Point mutations in a minibinder against phosphoglycerate kinase

The target is phosphoglycerate kinase from Pseudomonadota.

Target sequence: MSVIKMTDLDLAGKRVFIRADLNVPVKDGKVTSDARIRASLPTIELALKQGAKVMVTSHLGRPTEGEYNEEFSLLPVVNYLKDKLSSPVRLVKDYLDGVEVAEGELVVLENVRFNKGEKKDDETLSKKYAALCDVFVMDAFGTAHRAQASTHGIGKFADVAVQVHCWLTNWKLWAKP

Starting binder: ELEERARETFRRLRRMGFDPEFEKDDDDDDEYFVFFDEGHDFWILLFFRDKGEYVVKVFRYRQ

The predicted pose of the binder on its target:
């Protein structure tokens, strides 16, 4: 994976796949804590402002791979983003073989854990993700320590891969009583 | 144990005068977040277990 800052890229007109951390608590179809979405917005907004064709996705909960489950749909996050962003926002469920995205549009790709092979970093799935985009952006701070198809494998096959987040420290001593 | 450590950190931040948020992550392994604002910075503390050890990763986002 190349070590390039996202701010150094010209994203205009490019297909941008952002792996964010949108695994937020949901109750009665509504986001009940938006802290992780708020942390993810700067990356999404940067790409949209440049006129990119933006796709964003995440895992949500622990669905069974290979099965759709409405309880774990990203729809509540889509509804949140519609209220926060001036750009058009929509959910796409069937995206593995391609998706059309307009410049300045935000498409939320349905929960990556519905896809069989996500957690085991499946190569075939990773290649399908990479084929969706010109630029892969890794911004999933909560899963940065896991090698999964949407967080790791995609970066092997994407034309350009960048990582947005970095941690400041590893505070083992902070965990003391 | 891990949850207790995360909740202790949350309470400590509250006693220090911050207004933190606490979240349990419902991923494959138990993981916990503590979020808080400090001036123009948004801090994320991620508590998880790596190879039997308790680890806390700290992220800072400038708002």
């Amino acid at each position: 994976m190349s070590v390039i800052k996202m701010t150094d890229l010209d994203l205009a007109g490019k297909r941008v796949f952002i792996r964010a951390d949108l695994n937020v608590p949901v109750k009665d179809g509504k986001v009940t804590s938006d802290a992780r979405i708020r942390a993810s917005l700067p990356t999404i907004e940067l790409a949209l402002k440049q006129g990119a064709k933006v796709m964003v996705t995440s895992h949500l909960g622990r669905p069974t791979e290979g099965e759709y489950n409405e309880e774990f749909s990203l729809l509540p996050v889509v509804n949140y983003l519609k209220d926060k962003l001036s750009s058009p926002v929509r959910l796409v469920k069937d995206y593995l073989d391609g998706v059309e995205v307009a410049e300045g549009e935000l498409v939320v790709l349905e929960n990556v854990r519905f896809n069989k092979g996500e957690k085991k970093d499946d190569e075939t799935l990773s290649k399908k993700y990479a084929a969706l985009c010109d630029v892969f952006v890794m911004d999933a701070f909560g899963t940065a320590h896991r090698a999964q198809a949407s967080t790791h494998g995609i970066g092997k096959f994407a034309d350009v891969a960048v990582q947005v987040h970095c941690w400041l420290t590893n505070w083992k001593l902070w965990a003391k009583p | 144990e891990l949850e207790e450590r995360a909740r202790e950190t949350f309470r400590r931040l509250r006693r220090m005068g911050f207004d933190p948020e606490f979240e349990k992550d419902d991923d494959d392994d138990d993981e916990y977040f503590v979020f808080f604002d400090e001036g123009h910075d948004f801090w994320i503390l991620l508590f998880f277990r790596d190879k039997g050890e308790y680890v806390v990763k700290v992220f800072r986002y400038r708002q």

Every structure and binding outcome described here comes from computation, and none from experiment.

Mutant 1. The binder changes from E to D at position 21 (first strand) and F to I at position 47 (third strand). The starting design, which is the first baseline, has no reliably modelled placement on the target, so neither residue has known partners. The pair is likely a wash for predicted binding. Placement stays uncertain, and neither mutation is kept.

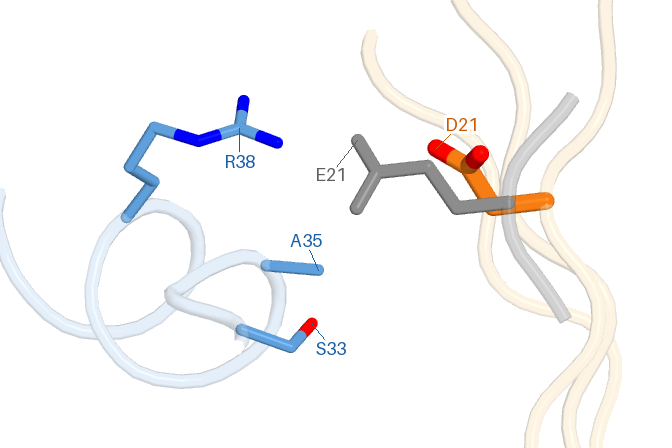
E to D at position 21 near target S33, A35 and R38, with the old side chain gray, the new one orange and target residues blue. Throughout, dashed lines are the polar contacts of just the one model drawn; the text counts only contacts that most of the models share.

Mutant 2. E to D at position 8 shortens a helix residue with no assignable contacts. This sequence is predicted to bind about as tightly as the baseline. It still has no dependable placement and is set aside.

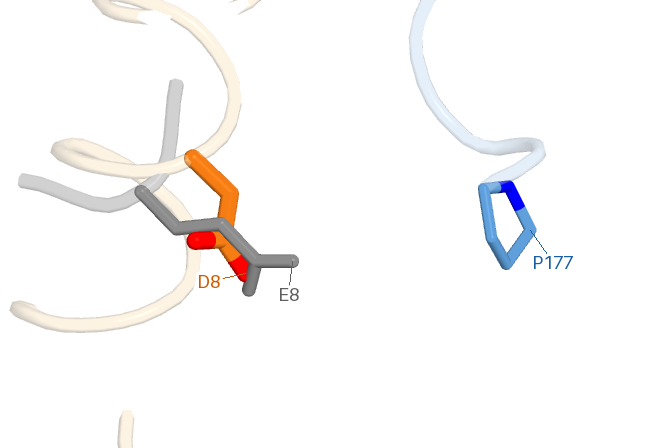
E to D at position 8, with target P177.

Mutant 3. Two changes are made at residues without established partners: D to T at position 26 (a loop) and V to L at position 56 (fourth strand). Predicted binding is essentially unchanged. The complex remains poorly defined, and the baseline stays.

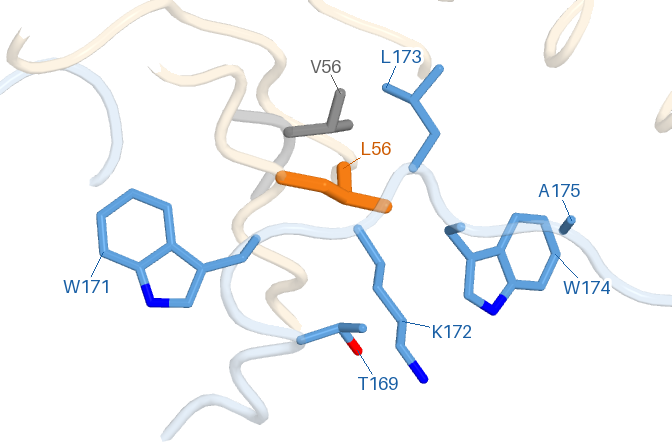
V to L at position 56, with target W171 and W174.

Mutant 4. V to P at position 56 alters the same unplaced strand residue. The mutant roughly matches the baseline in predicted binding and is dropped. Proline usually disrupts strands, but with neither design reliably docked, the tie says little about tolerance.

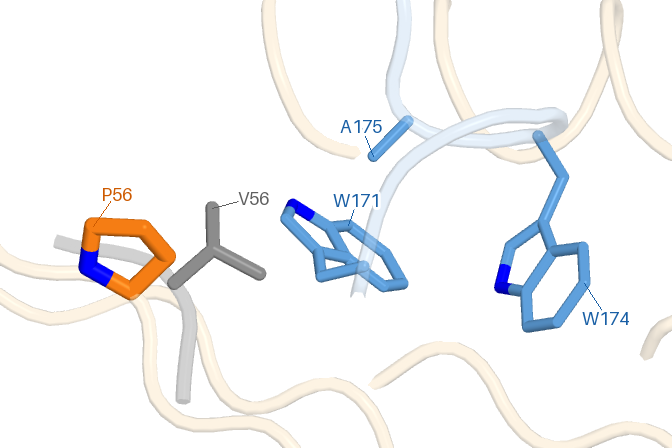
V to P at position 56, with target W171, W174 and A175.

Mutant 5. D to E at positions 26 and 27 lengthens two loop acids that have no defined contacts. The pair is likely an improvement in predicted binding, and becomes the baseline. The binder now has a credible placement: its E27 forms salt bridges with target R113 and R146 and lies against the latter, while its E26 only grazes target R62. Extra reach toward the arginines may help, although this mutant cannot separate the two mutations.

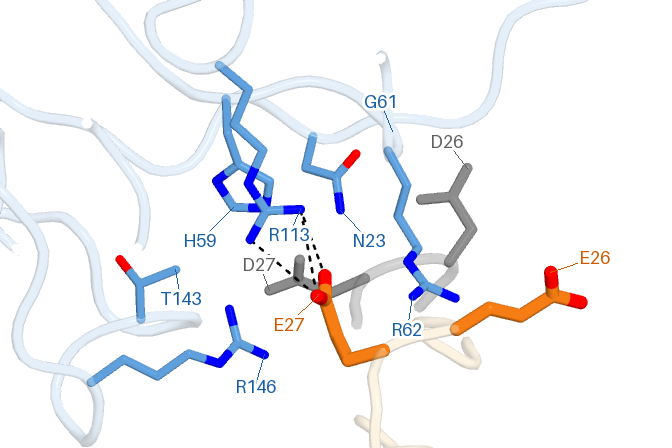
D to E at positions 26 and 27, with target R62, R113 and R146.

Mutant 6. The mutations are L to Y at position 46 (third strand) and K to E at position 57 (fourth strand), where the old residues rest on target G142 and W167, respectively. The sequence is predicted to bind with much the same tightness and is not kept. Binder Y46 adds hydrogen bonds to target H145 and the G142 backbone, and binder E57 retains the tryptophan contact. The new bonds may only repay the cost of burying polar groups.

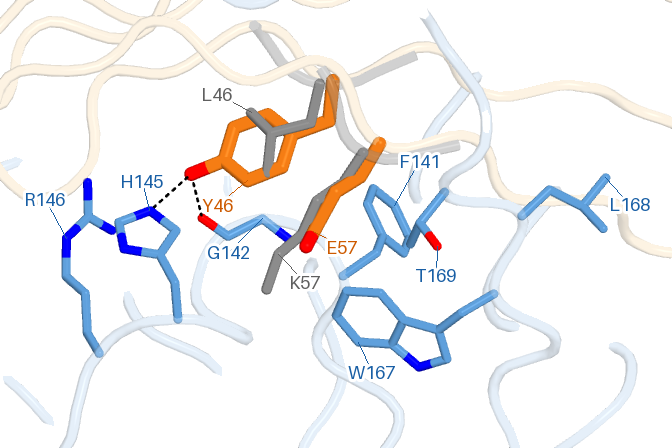
L to Y at position 46 and K to E at position 57, with target G142, H145 and W167.

Mutant 7. One change is made, R to H at position 5, a helix site with no persistent target contact. The predicted outcome is no real change, so the baseline stays. Histidine also makes no lasting contact, consistent with a site outside the interface.

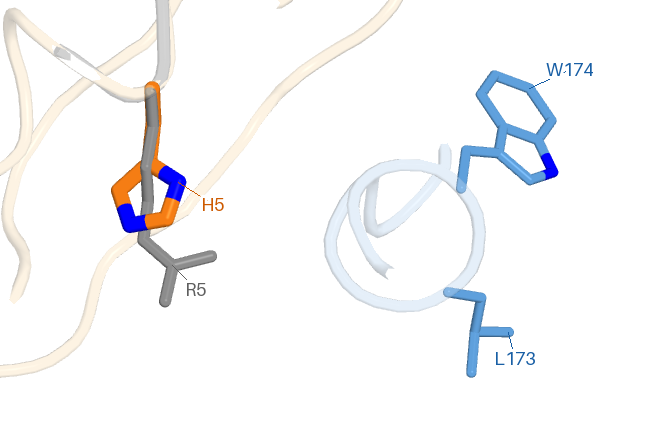
R to H at position 5, with target L173 and W174.

Mutant 8. E to Q at position 23 neutralizes a first-strand residue that hydrogen-bonds to target S33 and forms a salt bridge with target R36. The mutant far outperforms the baseline in predicted binding and replaces it. Glutamine hydrogen-bonds to both partners. Target R38 exchanges its salt bridge with binder E21 for one with binder D37, and binder F35 and F42 gain packing on target F141 and A35, respectively. Removing a charge from this acidic stretch may let the sheet settle better.

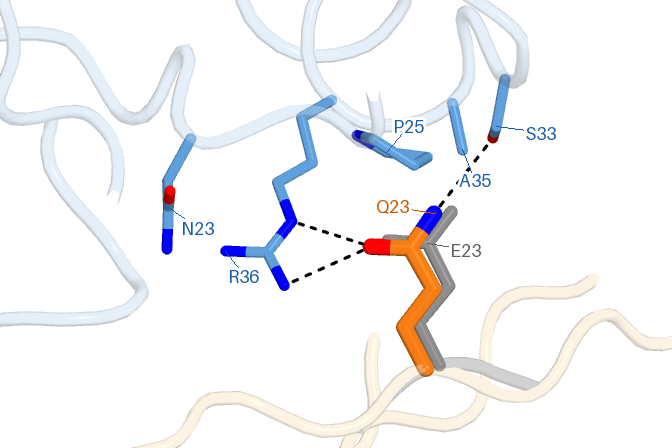
E to Q at position 23, with target S33 and R36.

Mutant 9. Q to D at position 23 replaces the amide that bonds to target S33 and R36. This is likely a large setback for predicted binding, and glutamine stays. Aspartate forms a salt bridge with the arginine but loses the serine. Both acids fare much worse than glutamine here, suggesting that neutrality matters as well as reach.

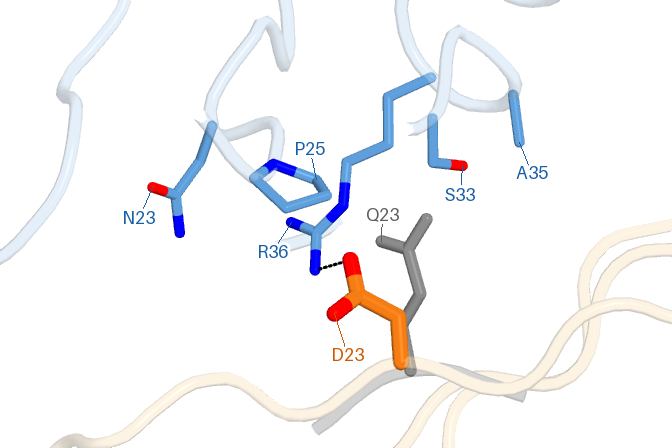
Q to D at position 23, with target S33 and R36.

Mutant 10. E to D at position 21 is paired with V to F at position 56. The old residues hydrogen-bond to target S33 and pack against target W171, respectively. The sequence is predicted to bind more loosely and is discarded. Both contacts survive, but binder Y61 leaves target F141. The bulkier ring might shift the fourth strand, though either mutation could be responsible.

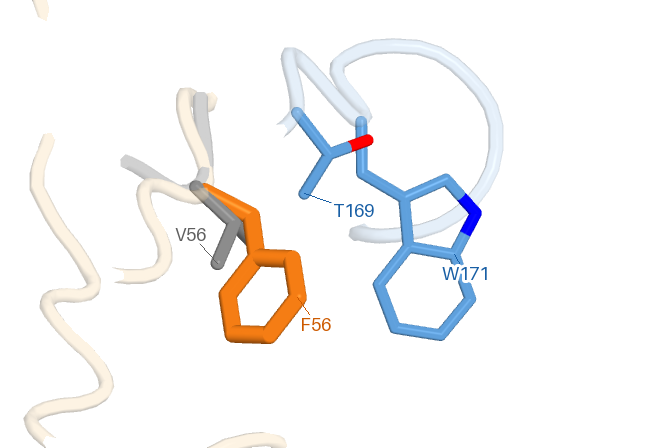
V to F at position 56, with target T169 and W171.

Mutant 11. The changes are E to G at position 38, a second-strand site without a stable target contact, and F to L at position 48, which lies against target H145. Predicted binding declines sharply, and neither is kept. Leucine still meets the histidine, but binder D25 loses target N23 and R36, and binder L45 loses target W174, despite new contacts elsewhere. Glycine may loosen the sheet, or leucine may fit less well than a flat ring.

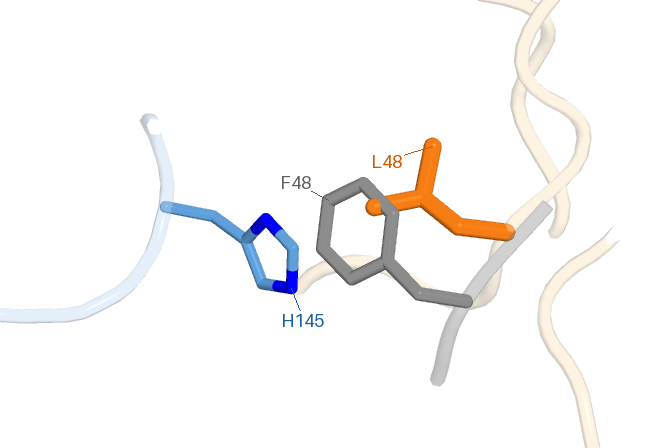
F to L at position 48, with target H145.

Mutant 12. This mutant carries F to V at position 42 (third strand) and R to F at position 60 (fourth strand). The old phenylalanine covers target A35, R38 and A39, while the old arginine just brushes target H165. It falls far below the baseline in predicted binding and is dropped. No reliable placement remains. Valine may be too short for the target helix, but the new ring at position 60 could equally be the cause.

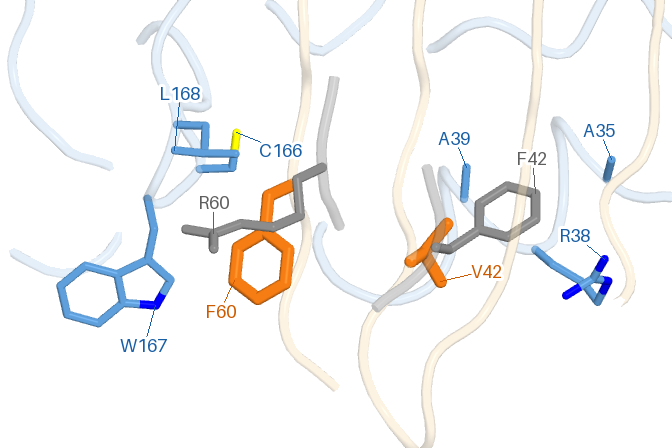
F to V at position 42 and R to F at position 60, with target A35, R38, A39 and W167.

Mutant 13. V to F at position 56 is combined with Q to R at the terminal position 63. The valine contacts target W171, and the glutamine skims target R38. The pair is likely a setback for predicted binding and is not retained. Binder F56 stays on the tryptophan and binder R63 reaches target P42, but binder L45 leaves target W174. Phenylalanine at position 56 is shared with mutant 10, which casts suspicion on its bulk without isolating it.

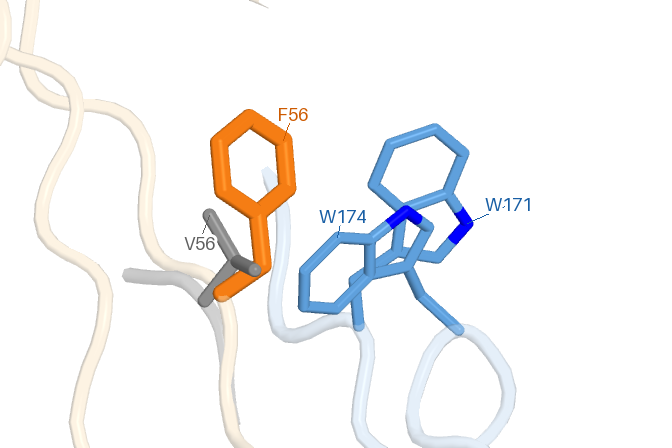
V to F at position 56, with target W171 and W174.

Mutant 14. D to L at position 37 removes a second-strand acid that forms a salt bridge with target R38. This sequence is predicted to bind far more loosely, so aspartate stays. The binder no longer docks reliably. Leucine cannot pair with arginine, suggesting that the salt bridge helps anchor this side of the sheet.

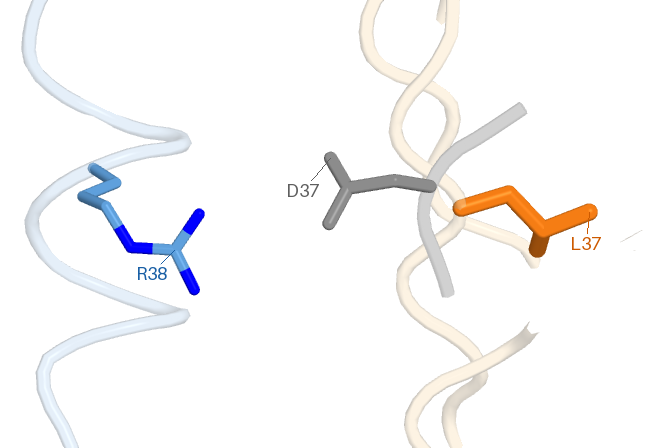
D to L at position 37, with target R38.

Mutant 15. A single change, E to D at position 27, shortens the loop residue paired with target R113 and R146. The predicted outcome is a steep decline, and glutamate stays. Aspartate keeps the salt bridges and adds a hydrogen bond from its backbone to target R62, while binder L45 loses target W174. The local contacts do not explain the drop, but the shorter acid may pull the binder out of position.

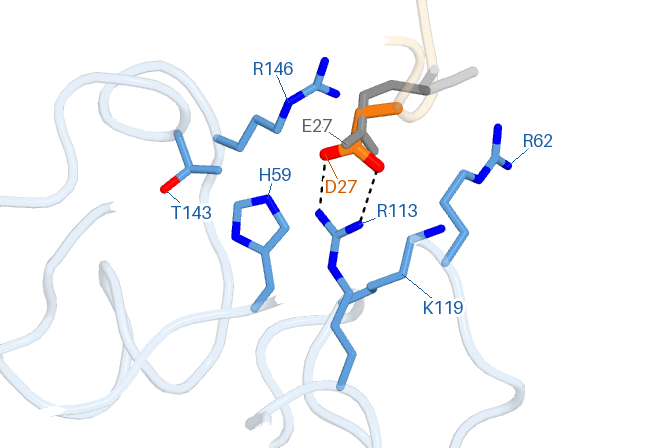
E to D at position 27, with target R62, R113 and R146.

Mutant 16. The mutations are F to L at position 42, which covers target A35, R38 and A39, and Y to V at position 61 (fourth strand), which hydrogen-bonds to target D139 and rests on target F141. The mutant far outperforms the baseline in predicted binding, and both are carried forward. Binder L42 keeps target R38 and A39, while binder V61 meets target A39 and P42. Binder W43 and V58 also gain packing on target L168 and W171, respectively. Smaller side chains may seat the sheet closer to the target helix, though neither mutation is tested alone.

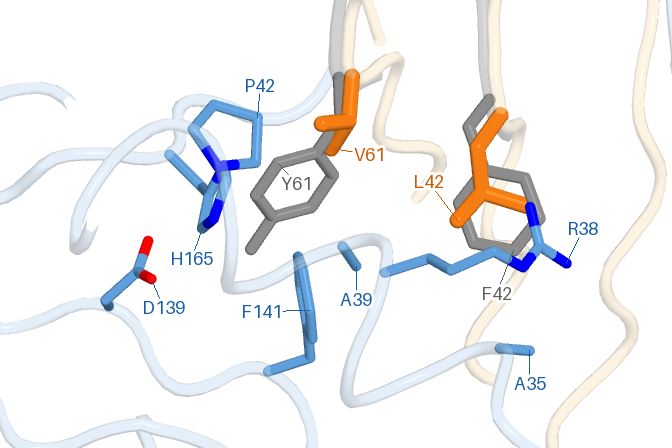
F to L at position 42 and Y to V at position 61, with target R38, A39, P42 and F141.

Mutant 17. E to R at position 21 accompanies V to I at position 56, replacing partners of target S33 and W171, respectively. The pair is likely a major setback for predicted binding and is discarded. Neither new residue holds a contact, and binder Q23 trades target S33 and R36 for the backbone of target N23. Repulsion from nearby target arginines is plausible, as is a poor fit for isoleucine.

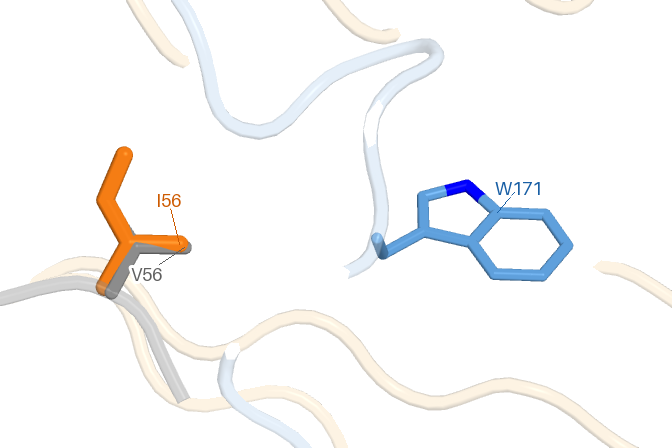
V to I at position 56, with target W171.

Mutant 18. The mutations are F to Y at position 33 (second strand) and V to T at position 58 (fourth strand). The phenylalanine lies against target R36, F141 and G142. The valine touches target W171 and shares a backbone hydrogen bond with target L168. The sequence is predicted to bind about as tightly, and the baseline stays. Binder Y33 hydrogen-bonds to target D21 and the G142 backbone but loses target F141, while binder T58 adds a hydrogen bond to target W171. Polar gains may be offset by lost packing.

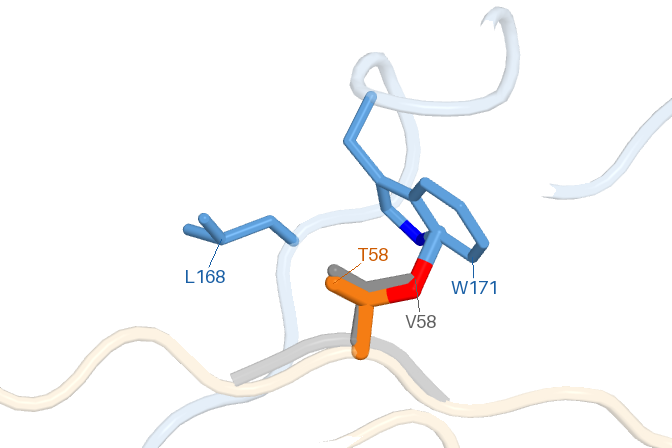
V to T at position 58, with target L168 and W171.

The best design is mutant 16, which docks with confidence and is predicted to bind far better than the start. It carries E to Q at position 23, D to E at 26 and 27, F to L at 42 and Y to V at 61.

Final binder: ELEERARETFRRLRRMGFDPEFQKDEEDDDEYFVFFDEGHDLWILLFFRDKGEYVVKVFRVRQ

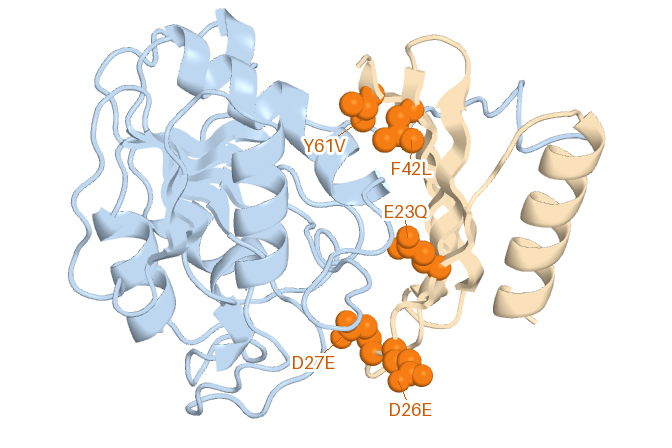
The whole final complex, with the target pale blue, the binder pale orange and side chains that differ from the start as orange spheres.

The predictions favor a binder sheet with a hydrophobic face and acids placed at the target's arginines. Position 27 prefers glutamate for target R113 and R146, and position 37 prefers aspartate to leucine for target R38. Position 23 prefers neutral glutamine, bonding to target S33 and R36.

Leucine at 42 and valine at 61 are favored together against the target helix bearing A39 and P42. In the final model, binder F33, I44 and F59 cover target F141, binder W43 and L45 meet target W174, and binder V56 and V58 rest on target W171, with the V58 backbone bonded to target L168.

The predictions argue against an acid at 23, a shorter acid at 27 and leucine at 37. Larger residues at 56, arginine at 21, glycine at 38, leucine at 48, valine at 42 and phenylalanine at 60 are also suspect, though each is tried only alongside another mutation. Mutants that add hydroxyl groups to the hydrophobic face show no predicted gain.